Target, the DUF7793 domain-containing protein from a Bacteroidota bacterium (possibly one domain of it): METTEDIHILETQSGSTHLREDGIIHFTAKKDCREDLESAKENIEVIRKIAGNQIRPLLVDLRGYVSQTKESRDYYASDEMANYFSYVALIIDNSISGVIGNFYMGINKPIIPTRLFTSEEKAIEWLKSFDKINLSVS
Starting binder, a minibinder of 86 residues: QQKYTVKPVVKVVGDKLEVSAIVYDKNGNELKGIRVEPVMSEKDADKLVSVAAIYDEKGNVIILLVVIYDKKTGIITTSHQDVEQD

The predicted pose of the binder on its target:
Amino acid sequence: METTEDIHILETQSGSTHLREDGIIHFTAKKDCREDLESAKENIEVIRKIAGNQIRPLLVDLRGYVSQTKESRDYYASDEMANYFSYVALIIDNSISGVIGNFYMGINKPIIPTRLFTSEEKAIEWLKSFDKINLSVS
Amino acid sequence: QQKYTVKPVVKVVGDKLEVSAIVYDKNGNELKGIRVEPVMSEKDADKLVSVAAIYDEKGNVIILLVVIYDKKTGIITTSHQDVEQD
């Protein structure tokens, strides 16, 4: 039997998740996926497995197509999310509007700093800027 | 800091919010040719919520605007977030 200890991408109903070399959790939404509470909880379980005991920055690529139930939105907006994420960068395009609104309603009780980007490169730069600041602080 | 100043224009029509906006750059100049598109709405017994995307004249989304109307108090709360471009 050959070894299987490679970089892991974990699939869920709503997308794929992996841990980047720089410690950022990277979620990519599936086109056509409708997210409900069950799929949202599945995503959080995957993130817990990947992140271990560390709170990490999250990069969410929403340039696909995602819809959500109200229960899913409320779950992501819950105080629990601060146990998992330090900063959130959302990558959007001009056509993905309903999902963005749902996340923004969750920010109405803001716990986690969140920014919107149309550029993956700039989203990653922003998330990494906190690592540089943290490393230089005693 | 925010790149834009947003002046929301909000009208309550029955159980719906009609939302538009005037957008100014950092120097106070009004942006021309913007387009405000509703992208989500939600309501319950206590409130109406609307989210609008604001596009520049080139068709790039530059701002998400959130408007909340409290039915009990009549208070309208607005907030926005810039969309970081290339």

The site on the target combined a helical stretch (R73, and G98 through I107), a strand (T114 to F117, with I92 on another strand), and the loops N94 to I96 and N108 to P110. It offered greasy side chains, exposed loop backbone and a few charges, notably R73 and R115.

The starting binder met it with strands 3 to 6 and its C-terminal tail. M40, V49 and E42 lay against the target's M105, with E42 also salt-bridged to R73. Y55 and the loop at G59 and V61 held the backbone of N94. L64 reached I100 and L116, while V83 to D86 ran along R115 to S119. No laboratory test stands behind any of this: the structures are computed, and every effect on binding is a model's prediction.

## Design 1: L64W and I68N

Both replacements fell on the binder's strand 5. L64 sat against the target's I100 and L116; I68 only grazed N108. The pair was computed to be strongly unfavorable, and the baseline stood. The model gave no pose reliable enough to show new contacts. Tryptophan is much bulkier than leucine and may not have fitted, but I68N changed too, so neither can be blamed alone.

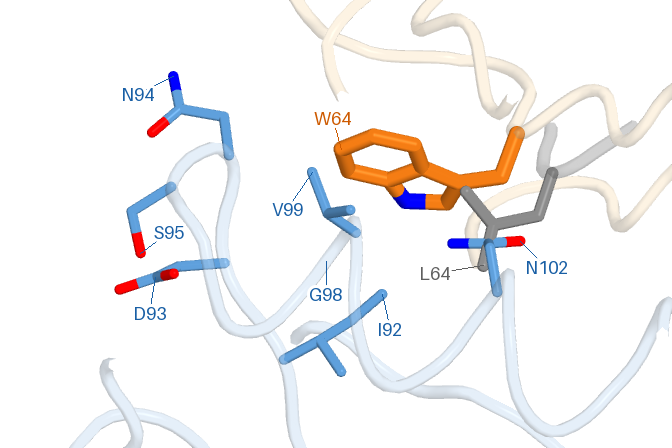
L64W near the target's I92, N94, S95 and V99, with the old side chain gray, the new one orange and the target blue. In every panel, a dashed line is a polar contact in that particular model; the description keeps to bonds found in a majority of the models.

## Design 2: V51I and E84K

V51, on strand 4, rested on the target's G101. E84, in the tail, formed a salt bridge with R115, shared backbone hydrogen bonds with L116 and T118, and touched F117. Together the replacements brought a large predicted loss, so the baseline was kept. The new interface could not be read with confidence. Lysine would put a positive charge near R115, a plausible source of repulsion, though V51I was not separated from it.

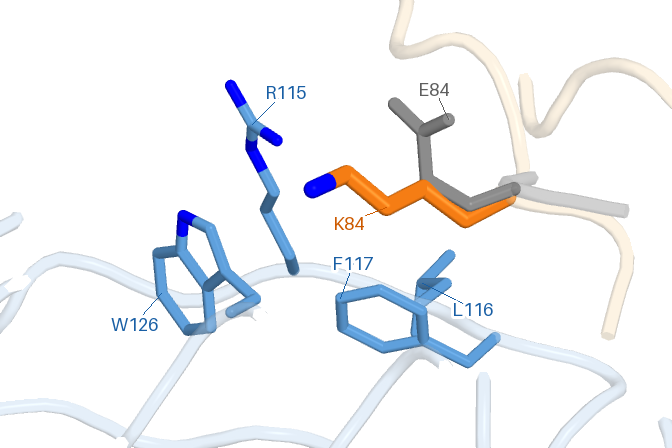
E84K laid onto the earlier design's pose, near the target's R115, L116 and F117.

## Design 3: Q81W and Q85N

Q81, on strand 6, touched the target's Y104 and L116, and its side chain hydrogen-bonded to the backbone of T114. Q85, in the tail, hydrogen-bonded to T118. This pair was computed to be favorable, a plain gain, and became the baseline. W81 gave up the bond to T114 but lay against Y104, P110 and L116, while N85 kept its bond to T118. The broad aromatic surface of tryptophan probably suits this largely nonpolar patch, although the two effects were not isolated.

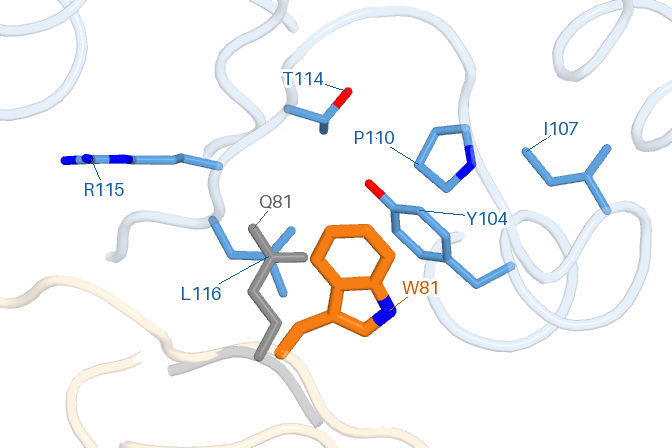
Q81W beside the target's Y104, P110, T114 and L116.

## Design 4: Q1Y and E42T

In the new baseline, Q1 at the binder's N-terminus contacted and hydrogen-bonded to the target's R115, and E42 on strand 3 held its salt bridge with R73. Replacing both gave a predicted loss, and the baseline stayed. Y1 scarcely met R115, and T42 had no lasting contact. Threonine carries no charge to pair with R73, which may explain part of the loss; Q1Y may have added to it.

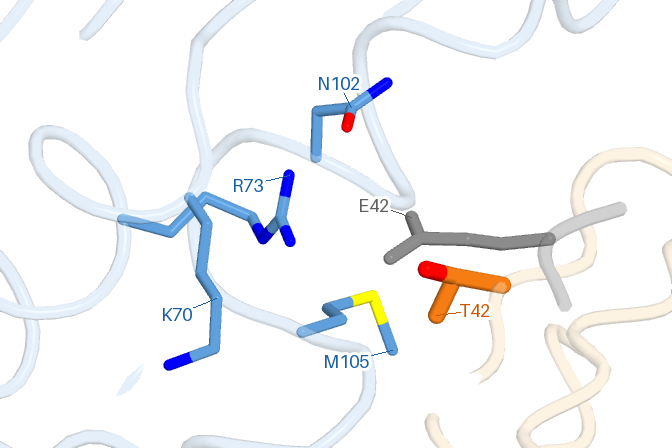
E42T near the target's R73, N102 and M105.

## Design 5: S79Q

S79, on strand 6, had no steady contact with the target. Replacing it with glutamine was predicted to leave binding essentially unchanged, and the replacement was not carried forward. Q79 only skimmed N108, so the longer polar side chain apparently found little to hold.

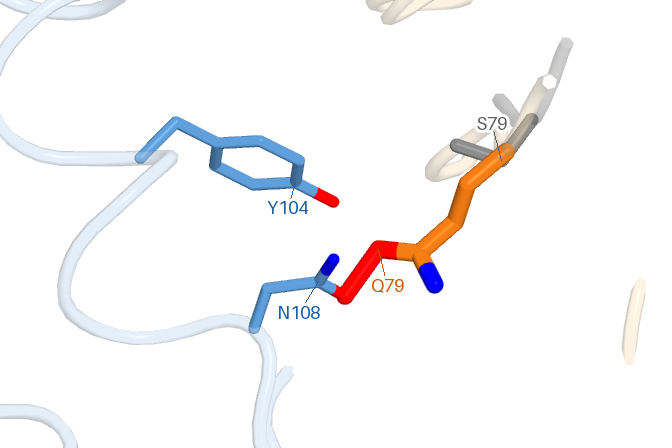
S79Q near the target's Y104 and N108.

## Design 6: E84H

This design returned to E84, with its salt bridge to R115, backbone bonds to L116 and T118, and contact with F117. Histidine was computed to be about neutral, and the baseline did not move. H84 kept the backbone bonds and lay against R115 and F117, but the salt bridge was gone, as was D86's hydrogen bond to S119. The retained contacts may have offset those losses.

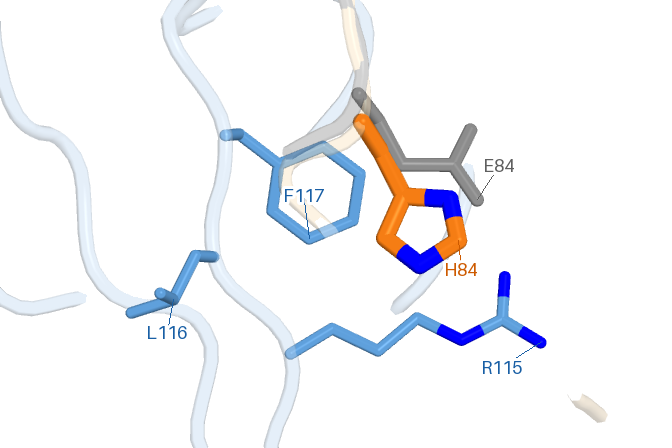
E84H beside the target's R115, L116 and F117.

## Design 7: A53E and Y55I

Both positions lie on strand 4, facing the target's N94 to I96 loop. A53 lightly touched I96; Y55 contacted N94, and its side chain hydrogen-bonded to that residue's backbone. The double replacement carried a large predicted loss, and the baseline was retained. No dependable pose emerged. Isoleucine cannot make the tyrosine's side-chain hydrogen bond, a likely contributor, but A53E may have mattered as much.

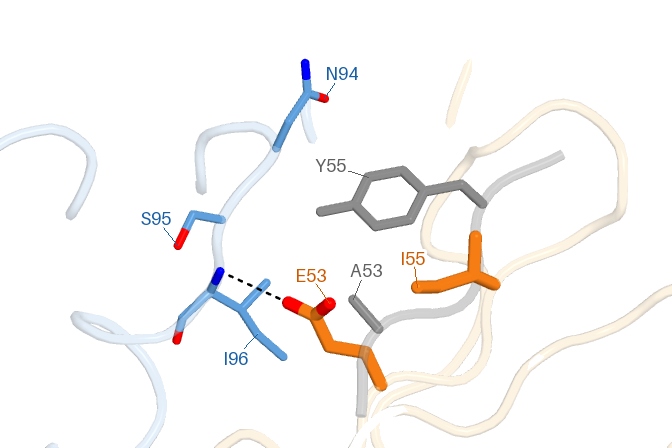
A53E and Y55I facing the target's N94, S95 and I96.

## Design 8: E42V and D44N

E42 again held R73 through a salt bridge, while D44, further along strand 3, had no steady target contact. The two replacements were computed to be unfavorable, and the baseline remained. Neither V42 nor N44 made a steady contact. As with threonine at 42, the lost charge opposite R73 is the likeliest reason, since D44 had no contact to lose.

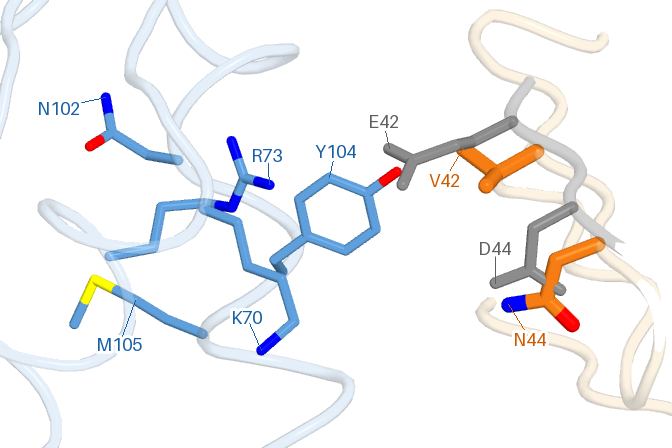
E42V and D44N near the target's R73, N102 and M105.

## Design 9: L64W and V83Y

L64 still lay against the target's I100 and L116, and V83, at the start of the tail, against I92, L116 and F117. Enlarging both side chains led to a severe predicted loss, leaving the baseline in place. The resulting pose was too uncertain to interpret. Crowding around L116, which both old residues touched, is a reasonable guess, but the pair cannot be split.

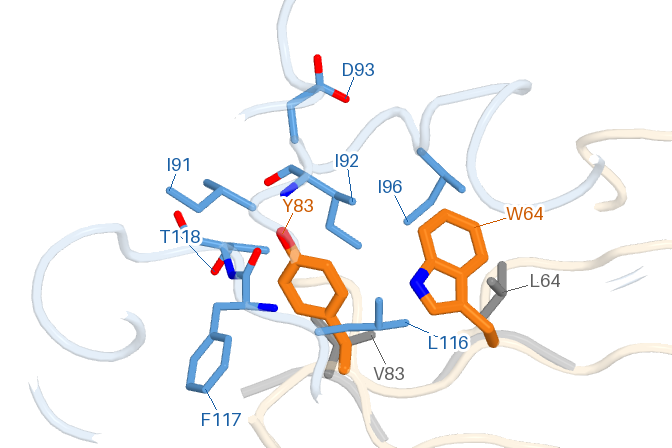
L64W and V83Y laid onto the earlier design's pose, near the target's I92, L116 and F117.

## Design 10: Q1Y, M40Q, L64R and D82I

Q1 bonded to the target's R115, M40 on strand 3 lay against G101 and N102, L64 covered I100 and L116, and D82 on strand 6 just reached L116. Changing all four was computed to be strongly unfavorable, and the baseline held. Again, no trustworthy contacts could be listed. Arginine's charge in place of leucine seems poorly suited to the greasy surface at I100 and L116, though any of the four could have contributed.

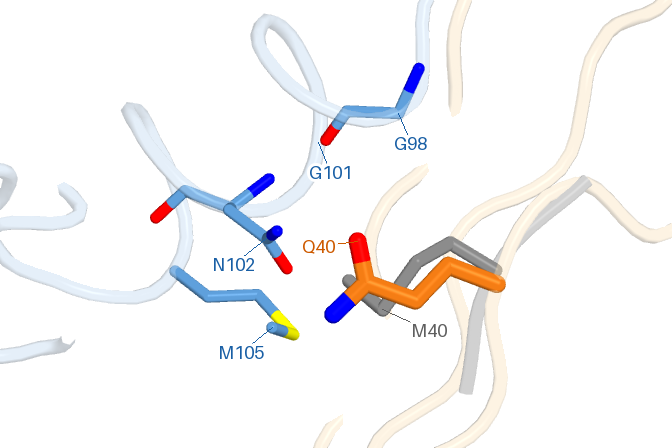
M40Q laid onto the earlier design's pose, near the target's G98, G101, N102 and M105.

## Design 11: E84V

E84 was tested alone once more, starting from the same salt bridge with R115, backbone bonds to L116 and T118, and contact with F117. Valine gave a predicted gain and entered the baseline. V84 lost the salt bridge but kept the backbone bonds and lay against R115 and F117. A small nonpolar side chain probably suits the space beside F117 better than a charged one.

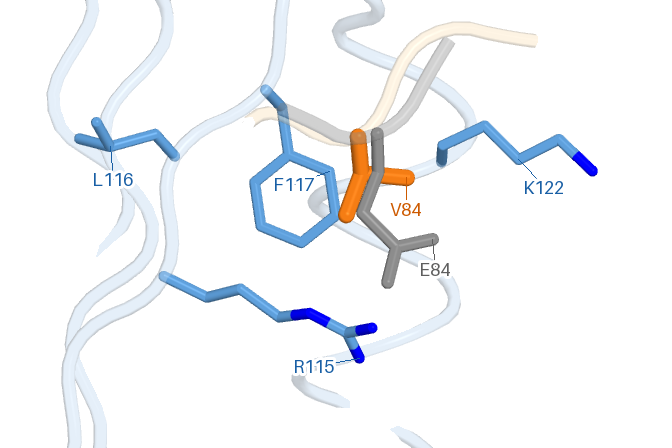
E84V beside the target's R115, L116, F117 and K122.

## Design 12: E37L

E37, on strand 3, lay against the target's I96. Leucine there was predicted to make no real difference, and the baseline was unchanged. L37 had no steady contact, which suggests that the original one counted for little.

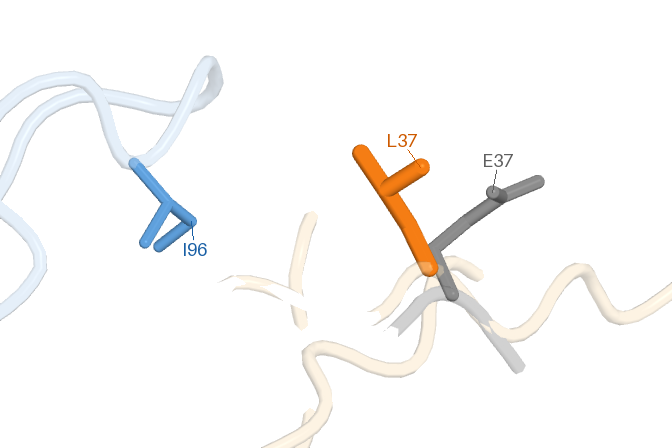
E37L near the target's I96.

## Design 13: R35Y and V39D

On strand 3, R35 had no steady target contact, whereas V39 touched I96 and I100. The pair was computed to be neutral overall, and the baseline stayed put. Neither Y35 nor D39 held a steady contact, and E37 also lost its touch on I96. The contacts do not explain why so little changed.

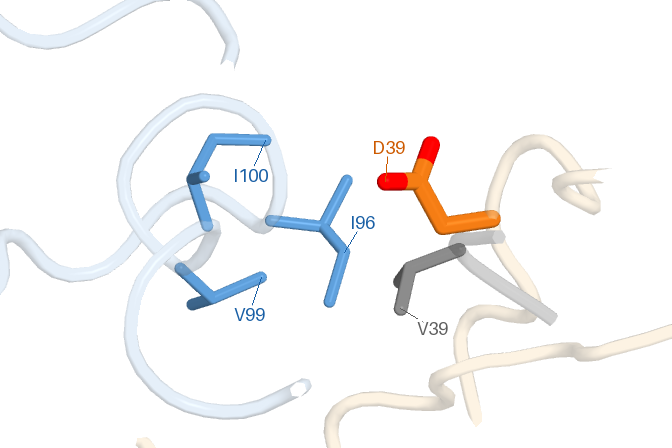
V39D near the target's I96, V99 and I100.

## Design 14: A53G, L64F, W81E and V83P

A53 had no steady contact here. L64 met the target's V99, F103 and L116; W81 covered F103, G106, P110, T114 and L116; V83 touched I92, L116 and F117. Replacing all four caused a large predicted loss, and the baseline was kept. F64 found I92, V99 and L116, but E81 merely brushed L116 and P83 kept only L116. Y55 also lost its bond to N94. Trading a broad aromatic for a charged side chain at 81 probably hurt, but its share is unknown.

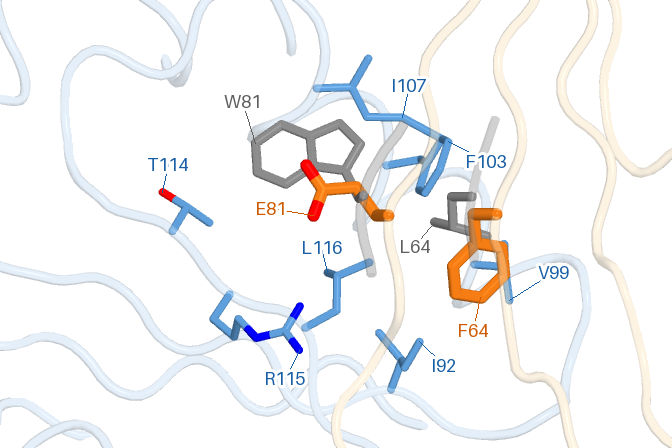
L64F and W81E near the target's I92, V99, F103, T114 and L116.

## Design 15: Y55H and D86E

Y55 hydrogen-bonded through its side chain to the backbone of N94 and touched I96; D86, at the binder's C-terminus, lightly met K122. The two replacements were computed to be unfavorable, and the baseline was not changed. H55 made only light contact with N94 and I96, G59 lost its backbone bond to N94, and E86 came near the target's E121. The weakened hold on N94 and the nearby like charges may both have contributed.

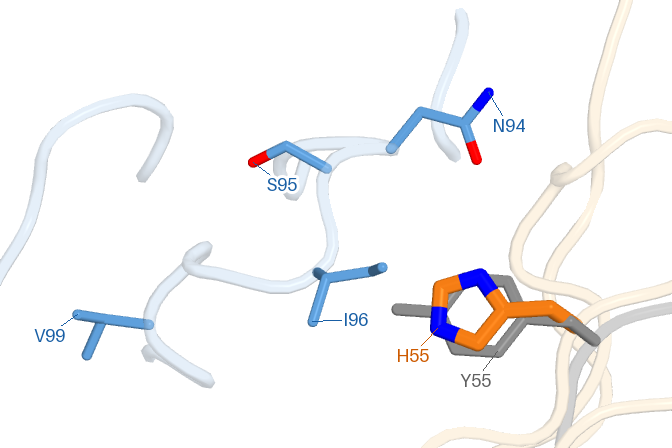
Y55H near the target's N94, S95 and I96.

## Design 16: V39K and M40G

V39 lay against the target's I96 and I100, and its neighbor M40 grazed I107. This pair brought a predicted gain and joined the baseline. K39's side chain hydrogen-bonded to the backbone of S95 while staying against I96; G40 just touched I100. E37 lost its contact with I96, and D86 now sat near E121. Lysine, long and polar at its tip, could plausibly serve both the loop backbone and I96, but M40G's share is unresolved.

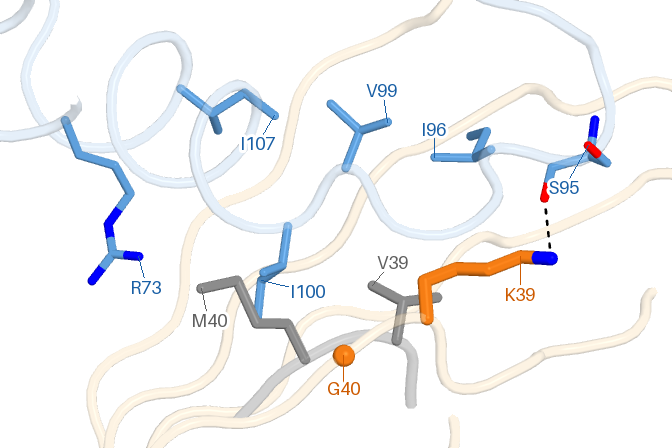
V39K and M40G near the target's S95, I96, I100 and I107.

## Design 17: Y55K and S79Y

Y55's side chain hydrogen-bonded to the backbone of N94 and S95, and S79 had no steady contact. Replacing both was computed to be strongly unfavorable, so the baseline remained. K55 barely met N94, though Y79 gained contact with K109. The loss of tyrosine's hydrogen bonds is the likelier cause, with S79Y not ruled out.

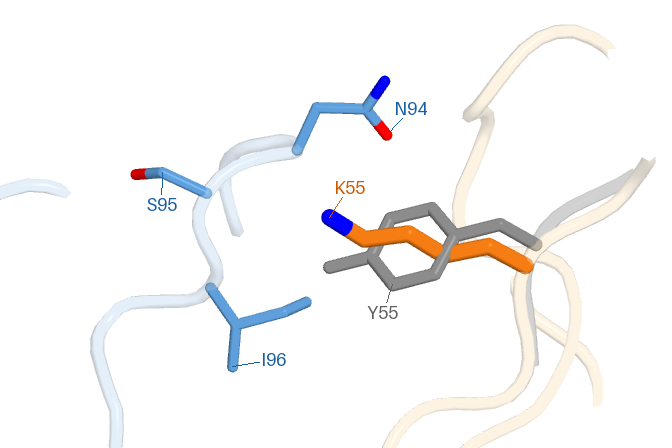
Y55K near the target's N94, S95 and I96.

## Design 18: V49T, N60L, T78S and D86A

V49, on strand 4, lay against the target's Y104; N60, in the loop, brushed N94; T78, on strand 6, had no steady contact; D86 hydrogen-bonded to S119 but sat near E121. The four together gave a predicted gain and became the baseline. T49 met M105, L60 still brushed N94, S78 made no steady contact, and A86 lightly touched T118, S119 and K122. Removing a negative charge near E121 may have helped, but no single replacement can take the credit.

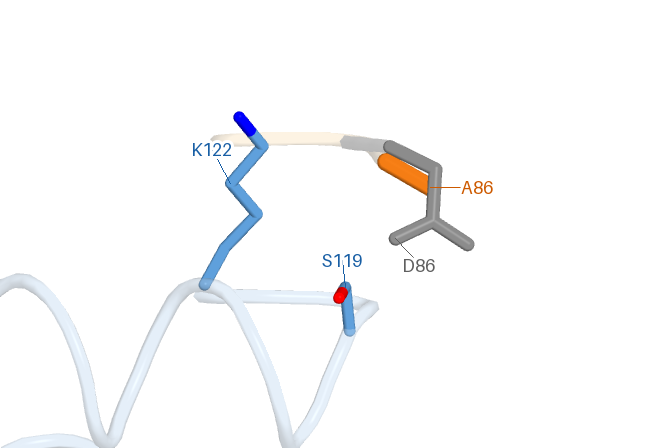
D86A near the target's S119 and K122.

## The strongest design and what the site favors

This baseline was the best of the series, predicted to bind far better than the starting binder: QQKYTVKPVVKVVGDKLEVSAIVYDKNGNELKGIRVEPKGSEKDADKLTSVAAIYDEKGLVIILLVVIYDKKTGIITSSHWDVVNA

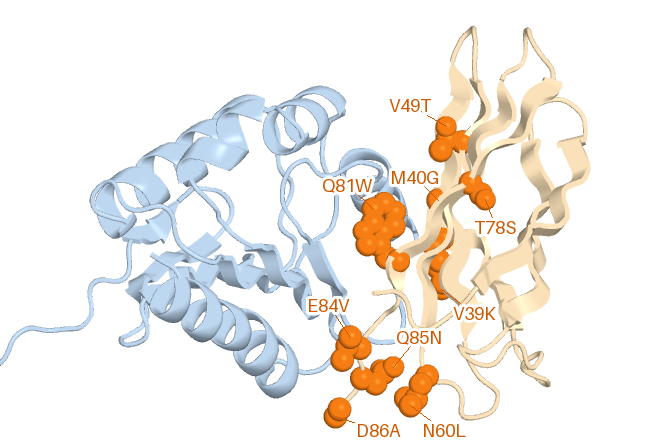
The whole final complex, with the target pale blue, the binder pale orange and the side chains that differ from the start as orange spheres.

The predictions favored a binder that held the N94 to I96 loop by its backbone while covering the greasy surface around L116. For the loop, they favored keeping tyrosine at 55: isoleucine, histidine and lysine all accompanied losses, each alongside another replacement. G59 and V61 added backbone bonds to N94. Lysine at 39 looked useful, though it arrived with M40G.

Around L116, leucine at 64 and valine at 83 were the safest choices. Every design that replaced either fared far worse, but always with other changes present. At 81, a broad aromatic was favored; tryptophan came in with Q85N, which kept the bond to T118. At 84, the evidence was cleaner: valine alone was a predicted gain, histidine alone was neutral, and lysine appeared only in a failing pair.

Charge mattered at the edges. Glutamate at 42 was worth keeping opposite R73, since both uncharged substitutes accompanied losses. Near E121, the predictions advised against adding negative charge at 86; alanine was acceptable within a favorable group. Positions 37 and 79 offered little leverage, as E37L and S79Q each changed almost nothing alone.